The target was the DNA repair protein RecO from Fusobacteriales.

Target sequence: MIFLRGKGIIIAKKDIEEADRYITIFMEDYGKVSTVIKGIRKSKKRDKTAVDILSLTDFQFYKKNDSLIISNFSTVKDYIGIKSDIDKINIAFYIFSILNQILVENGRNRKIYEVLEKTLDYLNTSNDERKNYLLILFFLNTLIKEEGISLEDNSNMEELQVVVETQRKVEIDDNVKRILQYLFEDNLKVVINDEKYKINYIRKAILVLENYINFHLDTNINAQKILWGALLW

Starting minibinder sequence: MLRFLREYLRAIMENYSLIAEGGDELLDELAREFAEIREDEEAGALSPEERRALRRRVFARYYARFRALDAREGR

Computed backbone of the complex, before any changes:
């Protein structure tokens, strides 16, 4: 029996049966993988937080037919700085909700994985709320590029406006438009360095890209439900 | 209002919770603390910045309590 090793970020879980856990892992080298960890919820020896959402975990596994069977695991990063901060949790879960809808089973995408790990690393220690929301914009644009629906080739704010108007009415004022233009030009540093681009404009830009993704990828991503709830309370 | 806050917090904590037993009481306490913080802001006793900072500090305290409860169950 040949064992393989790889690291991944757990992006979903569901406790099942008496003692088992179904997990979805975004693996660096193997894409999105779902599997069951038998007995984990009643295990006294194994660290079940290593197979909980928002954990970067190193796995030892083998393939059986079309399934990956986990034989061993250990935590690489626990992201406690995110887990203890409700605003950061919401950002991570928003991103995970997107990945769970978009990532193809067993379809490797190292670019998305690298950006995800860097995003979580930044969030884990960040004290800059505004930059945290800009990271969401950067992540969404990365997805748009990797899914082949890049706006760069169209460079067309009218297309964005049409998409937004068909799904959700979000105003695209001048500041939101400029943020998105800088984002598409890979020049988000301009937004970072200019405090006139307040968080409310960044949030609207996120909604614009969310609508665009939902329209083109037929997804149901919902920042209002997941991300903005913490701001209301 | 308190019911919607509890549902929101429950959804978050379900992704962390390894403990079903006893966690509902902590969730109720957390929801009440969040509701009180919002009431203080609406009454002008807290700025939006102060509300966010206090909410973050309260959540971190309850996260630690959820972790401690899970550890007592013999992880």
């Amino acid at each position: 029996m040949i064992f393989l090793r790889g690291k991944g970020i757990i992006i979903a879980k569901k406790d099942i049966e008496e003692a088992d856990r179904y997990i979805t892992i975004f693996m660096e080298d193997y894409g999105k993988v779902s599997t069951v960890i038998k007995g984990i919820r009643k295990s006294k020896k194994r660290d079940k937080t290593a197979v909980d959402i928002l954990s970067l975990t190193d796995f030892q596994f083998y393939k059986k037919n079309d399934s990956l069977i986990i034989s061993n695991f250990s935590t690489v990063k626990d992201y406690i700085g995110i887990k203890s901060d409700i605003d950061k949790i919401n950002i991570a879960f928003y991103i995970f909700s997107i990945l769970n809808q978009i990532l193809v089973e067993n379809g490797r995408n190292r670019k998305i994985y690298e950006v995800l790990e860097k995003t979580l690393d930044y969030l884990n220690t960040s004290n800059d709320e505004r930059k945290n929301y800009l990271l969401i914009l950067f992540f969404l644009n990365t997805l748009i590029k990797e899914e082949g629906i890049s706006l760069e080739d169209n460079s067309n704010m009218e297309e964005l406006q049409v998409v937004v108007e068909t799904q959700r009415k979000v105003e695209i004022d001048d500041n939101v438009k400029r943020i998105l233009q800088y984002l598409f030009e890979d020049n988000l540093k301009v937004v970072i360095n200019d405090e006139k681009y307040k968080i409310n404009y960044i949030r609207k830009a996120i909604l614009v890209l969310e609508n665009y993704i939902n329209f083109h990828l037929d997804t149901n991503i919902n920042a209002q439900k997941i991300l903005w709830g913490a701001l209301l309370w | 209002m308190l019911r919607f806050l509890r549902e929101y917090l429950r959804a978050i904590m379900e992704n962390y919770s390894l403990i079903a037993e006893g966690g509902d009481e902590l969730l109720d306490e957390l929801a009440r603390e969040f509701a009180e913080i919002r009431e203080d802001e609406e009454a002008g006793a807290l700025s939006p910045e102060e509300r966010r900072a206090l909410r973050r500090r309260v959540f971190a305290r309850y996260y630690a309590r959820f972790r401690a409860l899970d550890a007592r169950e013999g992880r």

All structures and binding outcomes here were computed predictions, not measurements.

The first mutant combined Phe4Pro and Phe59Trp, and its predicted affinity rose above that of the starting design. In the binder's first helix, Phe4 had touched the target's Trp233, whereas proline made no lasting contact. In the third helix, Trp59 covered the same target residues as phenylalanine (Ser84, Asp85, Ile86 and Ile89) and added a hydrogen bond to the backbone of Lys83. That bond was a plausible source of the gain, though this mutant could not separate the mutations. Both were carried forward.

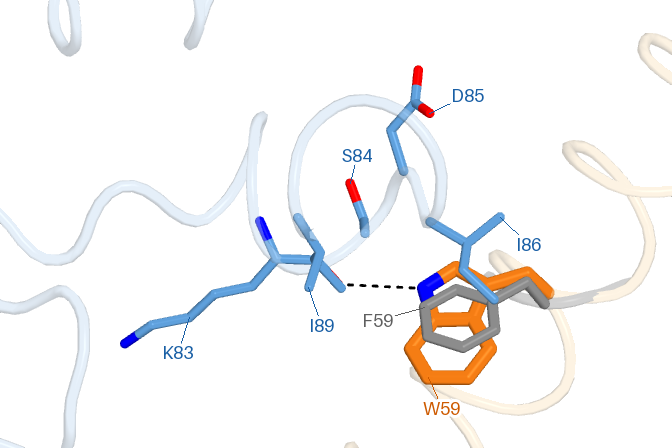
Phe59Trp beside target Lys83, Ser84, Asp85, Ile86 and Ile89, with the old side chain gray, the new one orange and target residues blue. In every panel, a dashed line is a polar contact in that particular model; the discussion ignores those that don't recur across predictions.

Once Arg55His was made, the binder was predicted to grip the target more tightly than the running best. Arg55, in the third helix, had formed a salt bridge with target Asp87 and lain against Ile86 and Trp233. Histidine touched Leu232 instead. Meanwhile binder Phe34 reached Leu232, Arg52 met Trp233, and Arg56 gained a salt bridge to Glu129. The shorter side chain may have let its neighbours settle better against the target. His55 was kept.

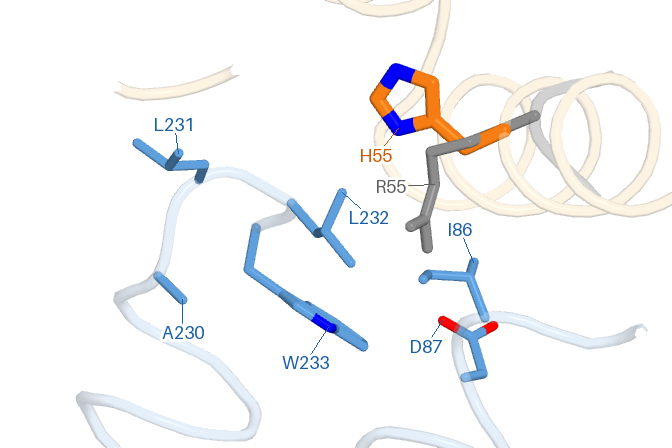
Arg55His with target Ile86, Asp87 and Ala230 through Trp233.

After Tyr63Phe, the modelled binder held on more loosely than the running best. Further along the third helix, Tyr63 had rested against target Lys83 and Ser84. Phenylalanine kept those contacts and added Ile80, so the contacts did not explain the decline. Tyrosine stayed.

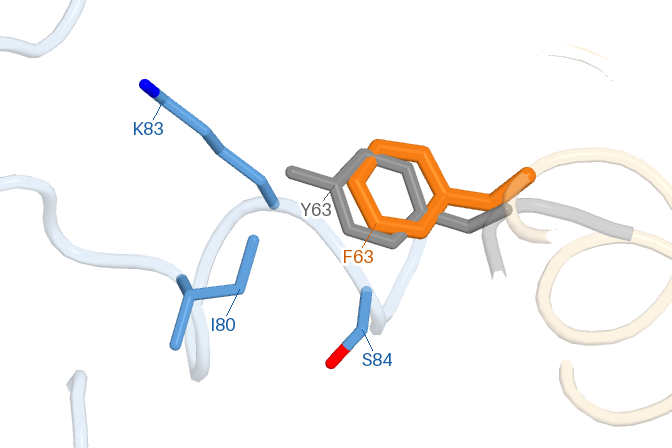
Tyr63Phe with target Ile80, Lys83 and Ser84.

The Asn15Phe mutant's predicted affinity sank far below the running best. Asn15, late in the first helix, had touched target Ile53 and Phe93 and shared a backbone hydrogen bond with Lys13. The mutant could not be placed reliably on the target, leaving no new contacts to interpret. Despite the hydrophobic neighbours, there may have been too little room for a ring. Asn15 was retained.

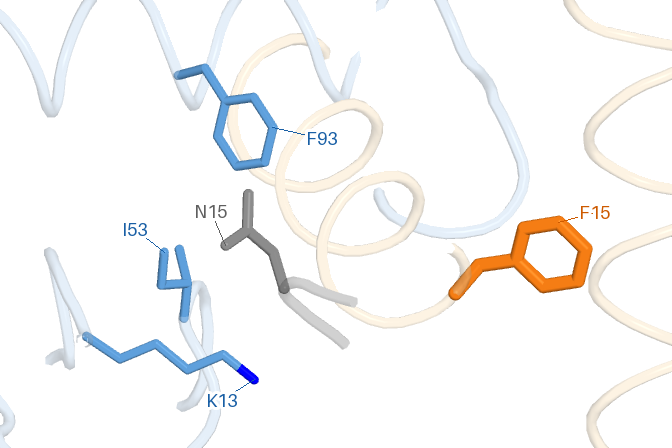
Asn15Phe, laid onto the earlier design's pose, with target Lys13, Ile53 and Phe93.

With Arg52Lys, the binder was expected to grip far more loosely than the running best. Arg52, in the third helix, had formed a salt bridge with target Glu129 and leaned on Trp233. The lysine mutant had no dependable binding pose. Since the charge was preserved, the site probably needed arginine's reach or its flat guanidinium group, which can hydrogen-bond in several directions. The mutation was dropped.

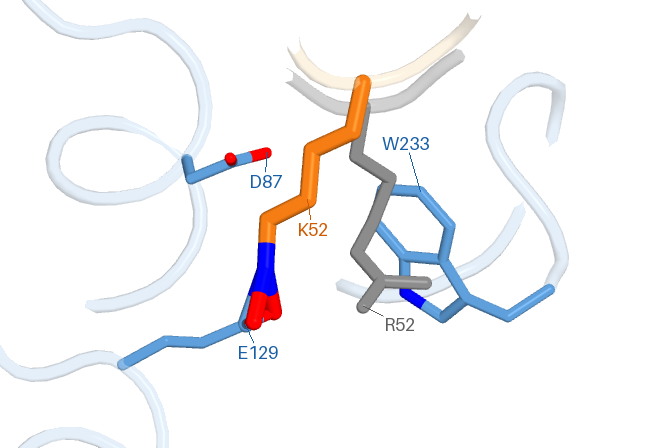
Arg52Lys with target Asp87, Glu129 and Trp233.

After the reversion Trp59Phe, the binder's predicted hold was weaker than that of the running best. Phenylalanine still covered target Ser84, Asp85, Ile86 and Ile89, but the hydrogen bond to the Lys83 backbone disappeared, as did binder Phe34's contact with Leu232. This isolated a benefit of Trp59, probably from its larger ring and the indole NH donor that phenylalanine lacks. Tryptophan stayed.

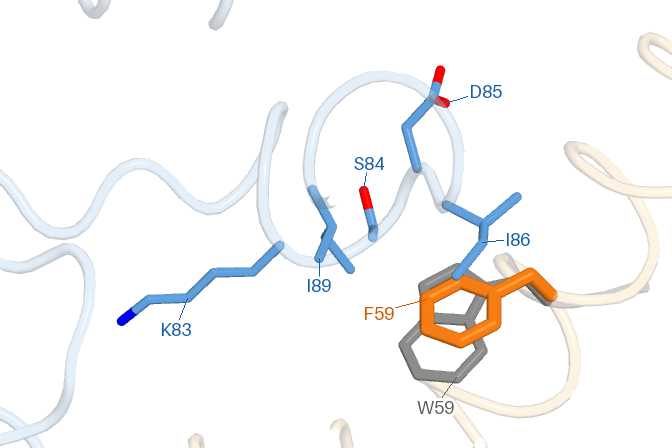
Trp59Phe with target Lys83, Ser84, Asp85, Ile86 and Ile89.

The Arg56His mutant's computed affinity fell far below the running best. From the third helix, Arg56 had lain against target Asp85 and Asp87 and formed salt bridges with Asp87 and Glu129. Histidine touched only Asp85. Binder Leu5 gained contact with Trp233, but Phe34 lost Leu232, Arg52 lost Trp233 and Tyr63 lost Ser84. A short, mostly neutral side chain apparently could not serve this acidic patch, and Arg56 remained.

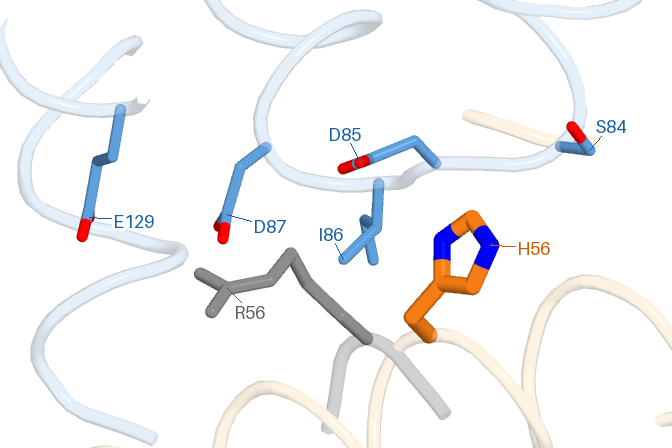
Arg56His with target Ser84 through Asp87 and Glu129.

Once Ser17Thr and Ala60Ser were made together, the predicted grip was looser than the running best's. In the loop after the first helix, Thr17 kept serine's hydrogen bonds to target Arg21 and Asp52 and added another to Lys13. Position 60, in the third helix, only grazed Ser84 either way. Elsewhere, binder Arg52 lost Trp233 and came near the target's like-charged Arg203, while Phe34 lost Leu232. These shifts may have outweighed the new bond, but neither mutation could be blamed individually, and neither was kept.

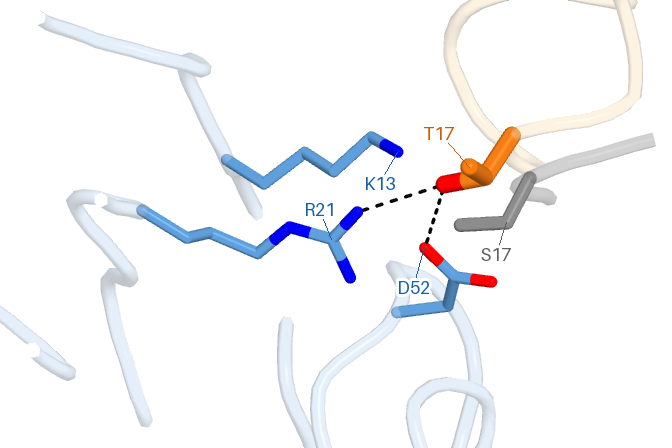
Ser17Thr with target Lys13, Arg21 and Asp52.

After Arg52Ser, the binder was predicted to hold on far more loosely than the running best. Serine merely brushed target Asp87 and Glu129, giving up arginine's salt bridge and its contact with Trp233. Binder Arg56 also lost its bridge to Glu129 and its close fit against Asp87. Together with the lysine mutant, this suggested that arginine itself was needed at 52, perhaps partly to position Arg56. Arg52 stayed.

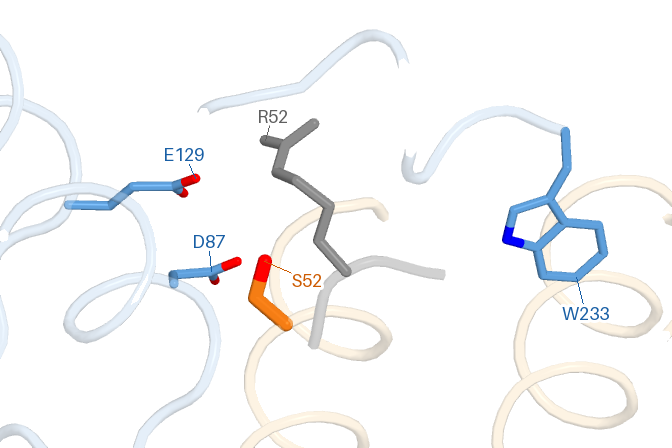
Arg52Ser with target Asp87, Glu129 and Trp233.

The mutant pairing Tyr16Trp with Trp59Glu had a predicted affinity far below the running best. Tyr16, at the end of the first helix, had nestled against target Leu54, Lys83, Ile89 and Phe93, while Trp59 had covered the adjoining surface and bonded to the Lys83 backbone. No trustworthy pose emerged for the mutant. Tryptophan might have crowded position 16, and glutamate at 59 would have put a negative charge near Asp85 and the isoleucines. Either could have been responsible, and both were discarded.

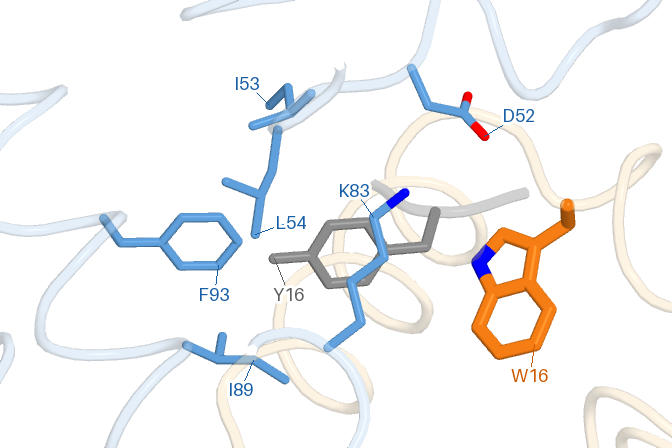
Tyr16Trp, laid onto the earlier design's pose, with target Asp52, Ile53, Leu54, Lys83, Ile89 and Phe93.

With Tyr16Met, the binder was expected to grip more tightly than the running best. Methionine kept tyrosine's contacts with target Lys83, Ile89 and Phe93 and gave up Leu54. No new contact accounted for the gain, though a slimmer, flexible side chain may have fitted this largely hydrophobic site more comfortably. Met16 was carried forward.

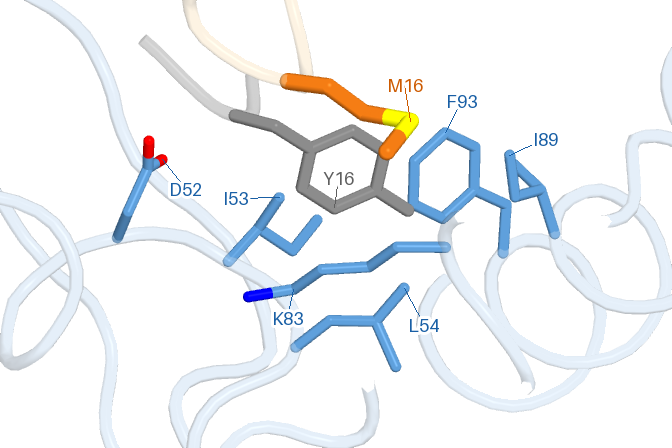
Tyr16Met with target Asp52, Ile53, Leu54, Lys83, Ile89 and Phe93.

After Pro48Glu, the modelled binder held on about as tightly as the running best. Pro48, at the start of the third helix, had made no persistent target contact. Glutamate formed a salt bridge with target Arg203, but binder Arg51 lost both its contact with Trp233 and its hydrogen bond to that residue's backbone. The changes may have cancelled out, and proline stayed.

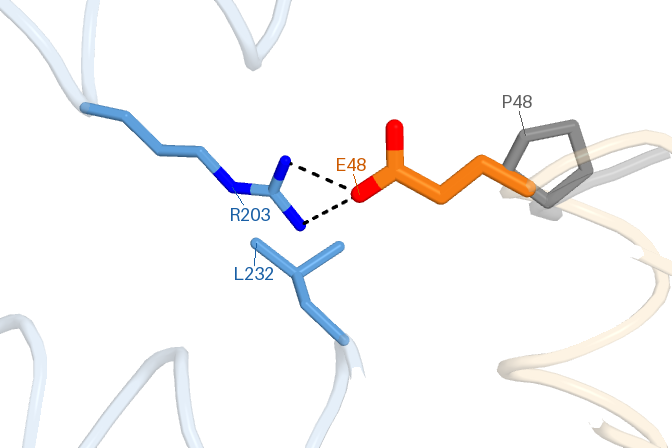
Pro48Glu with target Arg203 and Leu232.

The Pro4Ser mutant's predicted affinity stayed level with the running best. Neither residue consistently touched the target, which probably explained the tolerance at this end of the first helix. Binder Arg51 lost its hydrogen bond to the target's Trp233 backbone without evident cost. Pro4 remained.

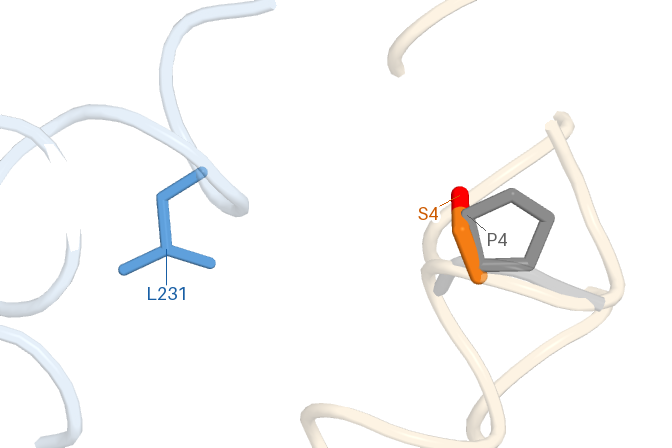
Pro4Ser with target Leu231.

Once Met16Leu and Tyr63Phe were both made, the predicted grip was about as tight as the running best's. Leucine met the same target residues as methionine: Lys83, Ile89 and Phe93. Phe63 added Ile80 to its contacts with Lys83 and Ser84, and binder Asn15 gained contact with Ile53. Leucine appeared to be a workable substitute, at least in this pairing, but neither mutation was adopted.

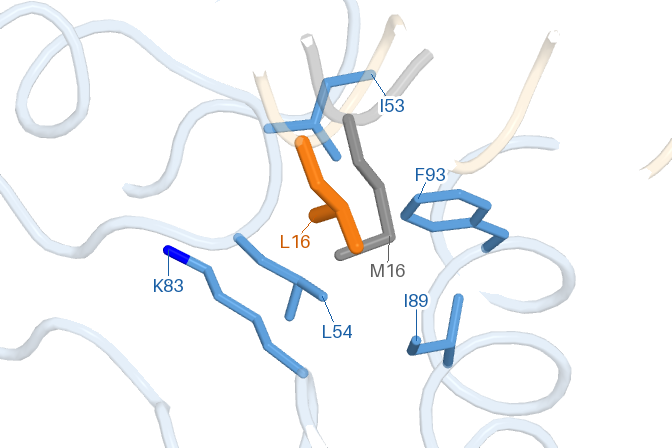
Met16Leu with target Ile53, Leu54, Lys83, Ile89 and Phe93.

After Tyr63Phe alone, now alongside Met16, the binder was predicted to hold on about as tightly as the running best. Phenylalanine again added target Ile80 to Lys83 and Ser84, while binder Arg51 lost its hydrogen bond to the Trp233 backbone. The same mutation had been unfavorable alongside Tyr16, so its effect may have depended on that residue, which also touched Lys83. The contacts did not settle this, and Tyr63 stayed.

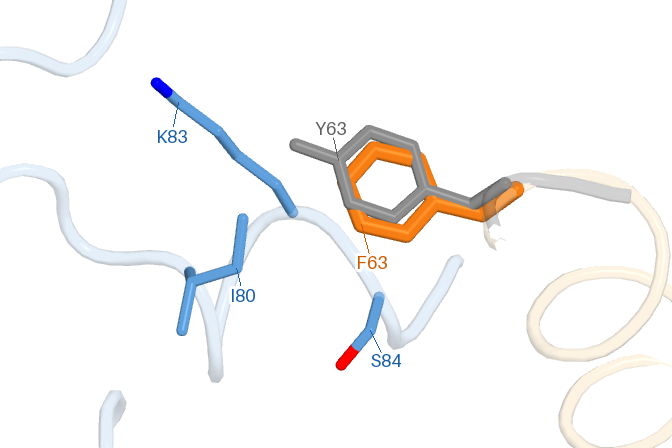
Tyr63Phe with target Ile80, Lys83 and Ser84.

The best design overall carried Phe4Pro, Tyr16Met, Arg55His and Phe59Trp. It had a confidently modelled interface and was predicted to bind far better than the starting design.

Final sequence: MLRPLREYLRAIMENMSLIAEGGDELLDELAREFAEIREDEEAGALSPEERRALHRRVWARYYARFRALDAREGR

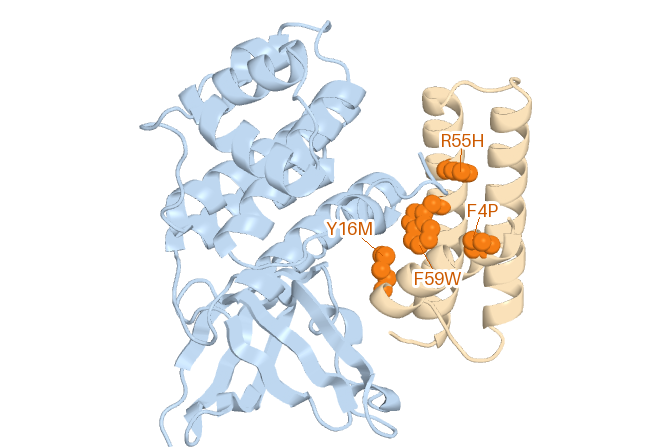
The whole final complex, with the target pale blue, the binder pale orange and side chains that differ from the start shown as orange spheres.

The predictions favored a binder that covered the target's hydrophobic Ile86, Ile89 and Phe93 and met the neighbouring acidic patch with arginines. Binder position 59 did best with tryptophan, which combined broad contact with a hydrogen bond to the Lys83 backbone. Position 16 suited a medium-sized nonpolar side chain, methionine or probably leucine, beside Ile12. Arg52 and Arg56 supplied the salt bridges to target Glu129 and Asp87, whereas position 55 did better with the shorter histidine.

Around this core, binder Tyr8 hydrogen-bonded to target Asn90, Ser17 to Lys13, Arg21 and Asp52, and Arg38 and Arg51 to the backbone of the target's C-terminal tail, though none of these residues was varied alone. Binder positions 4 and 48 tolerated the changes tried, and tyrosine was the safer ring at 63.

The predictions argued against replacing Arg52 (even with lysine) or Arg56, putting a bulky ring at 15, or combining tryptophan at 16 with glutamate at 59. An added contact was not enough in itself to improve predicted binding, particularly when others were lost elsewhere.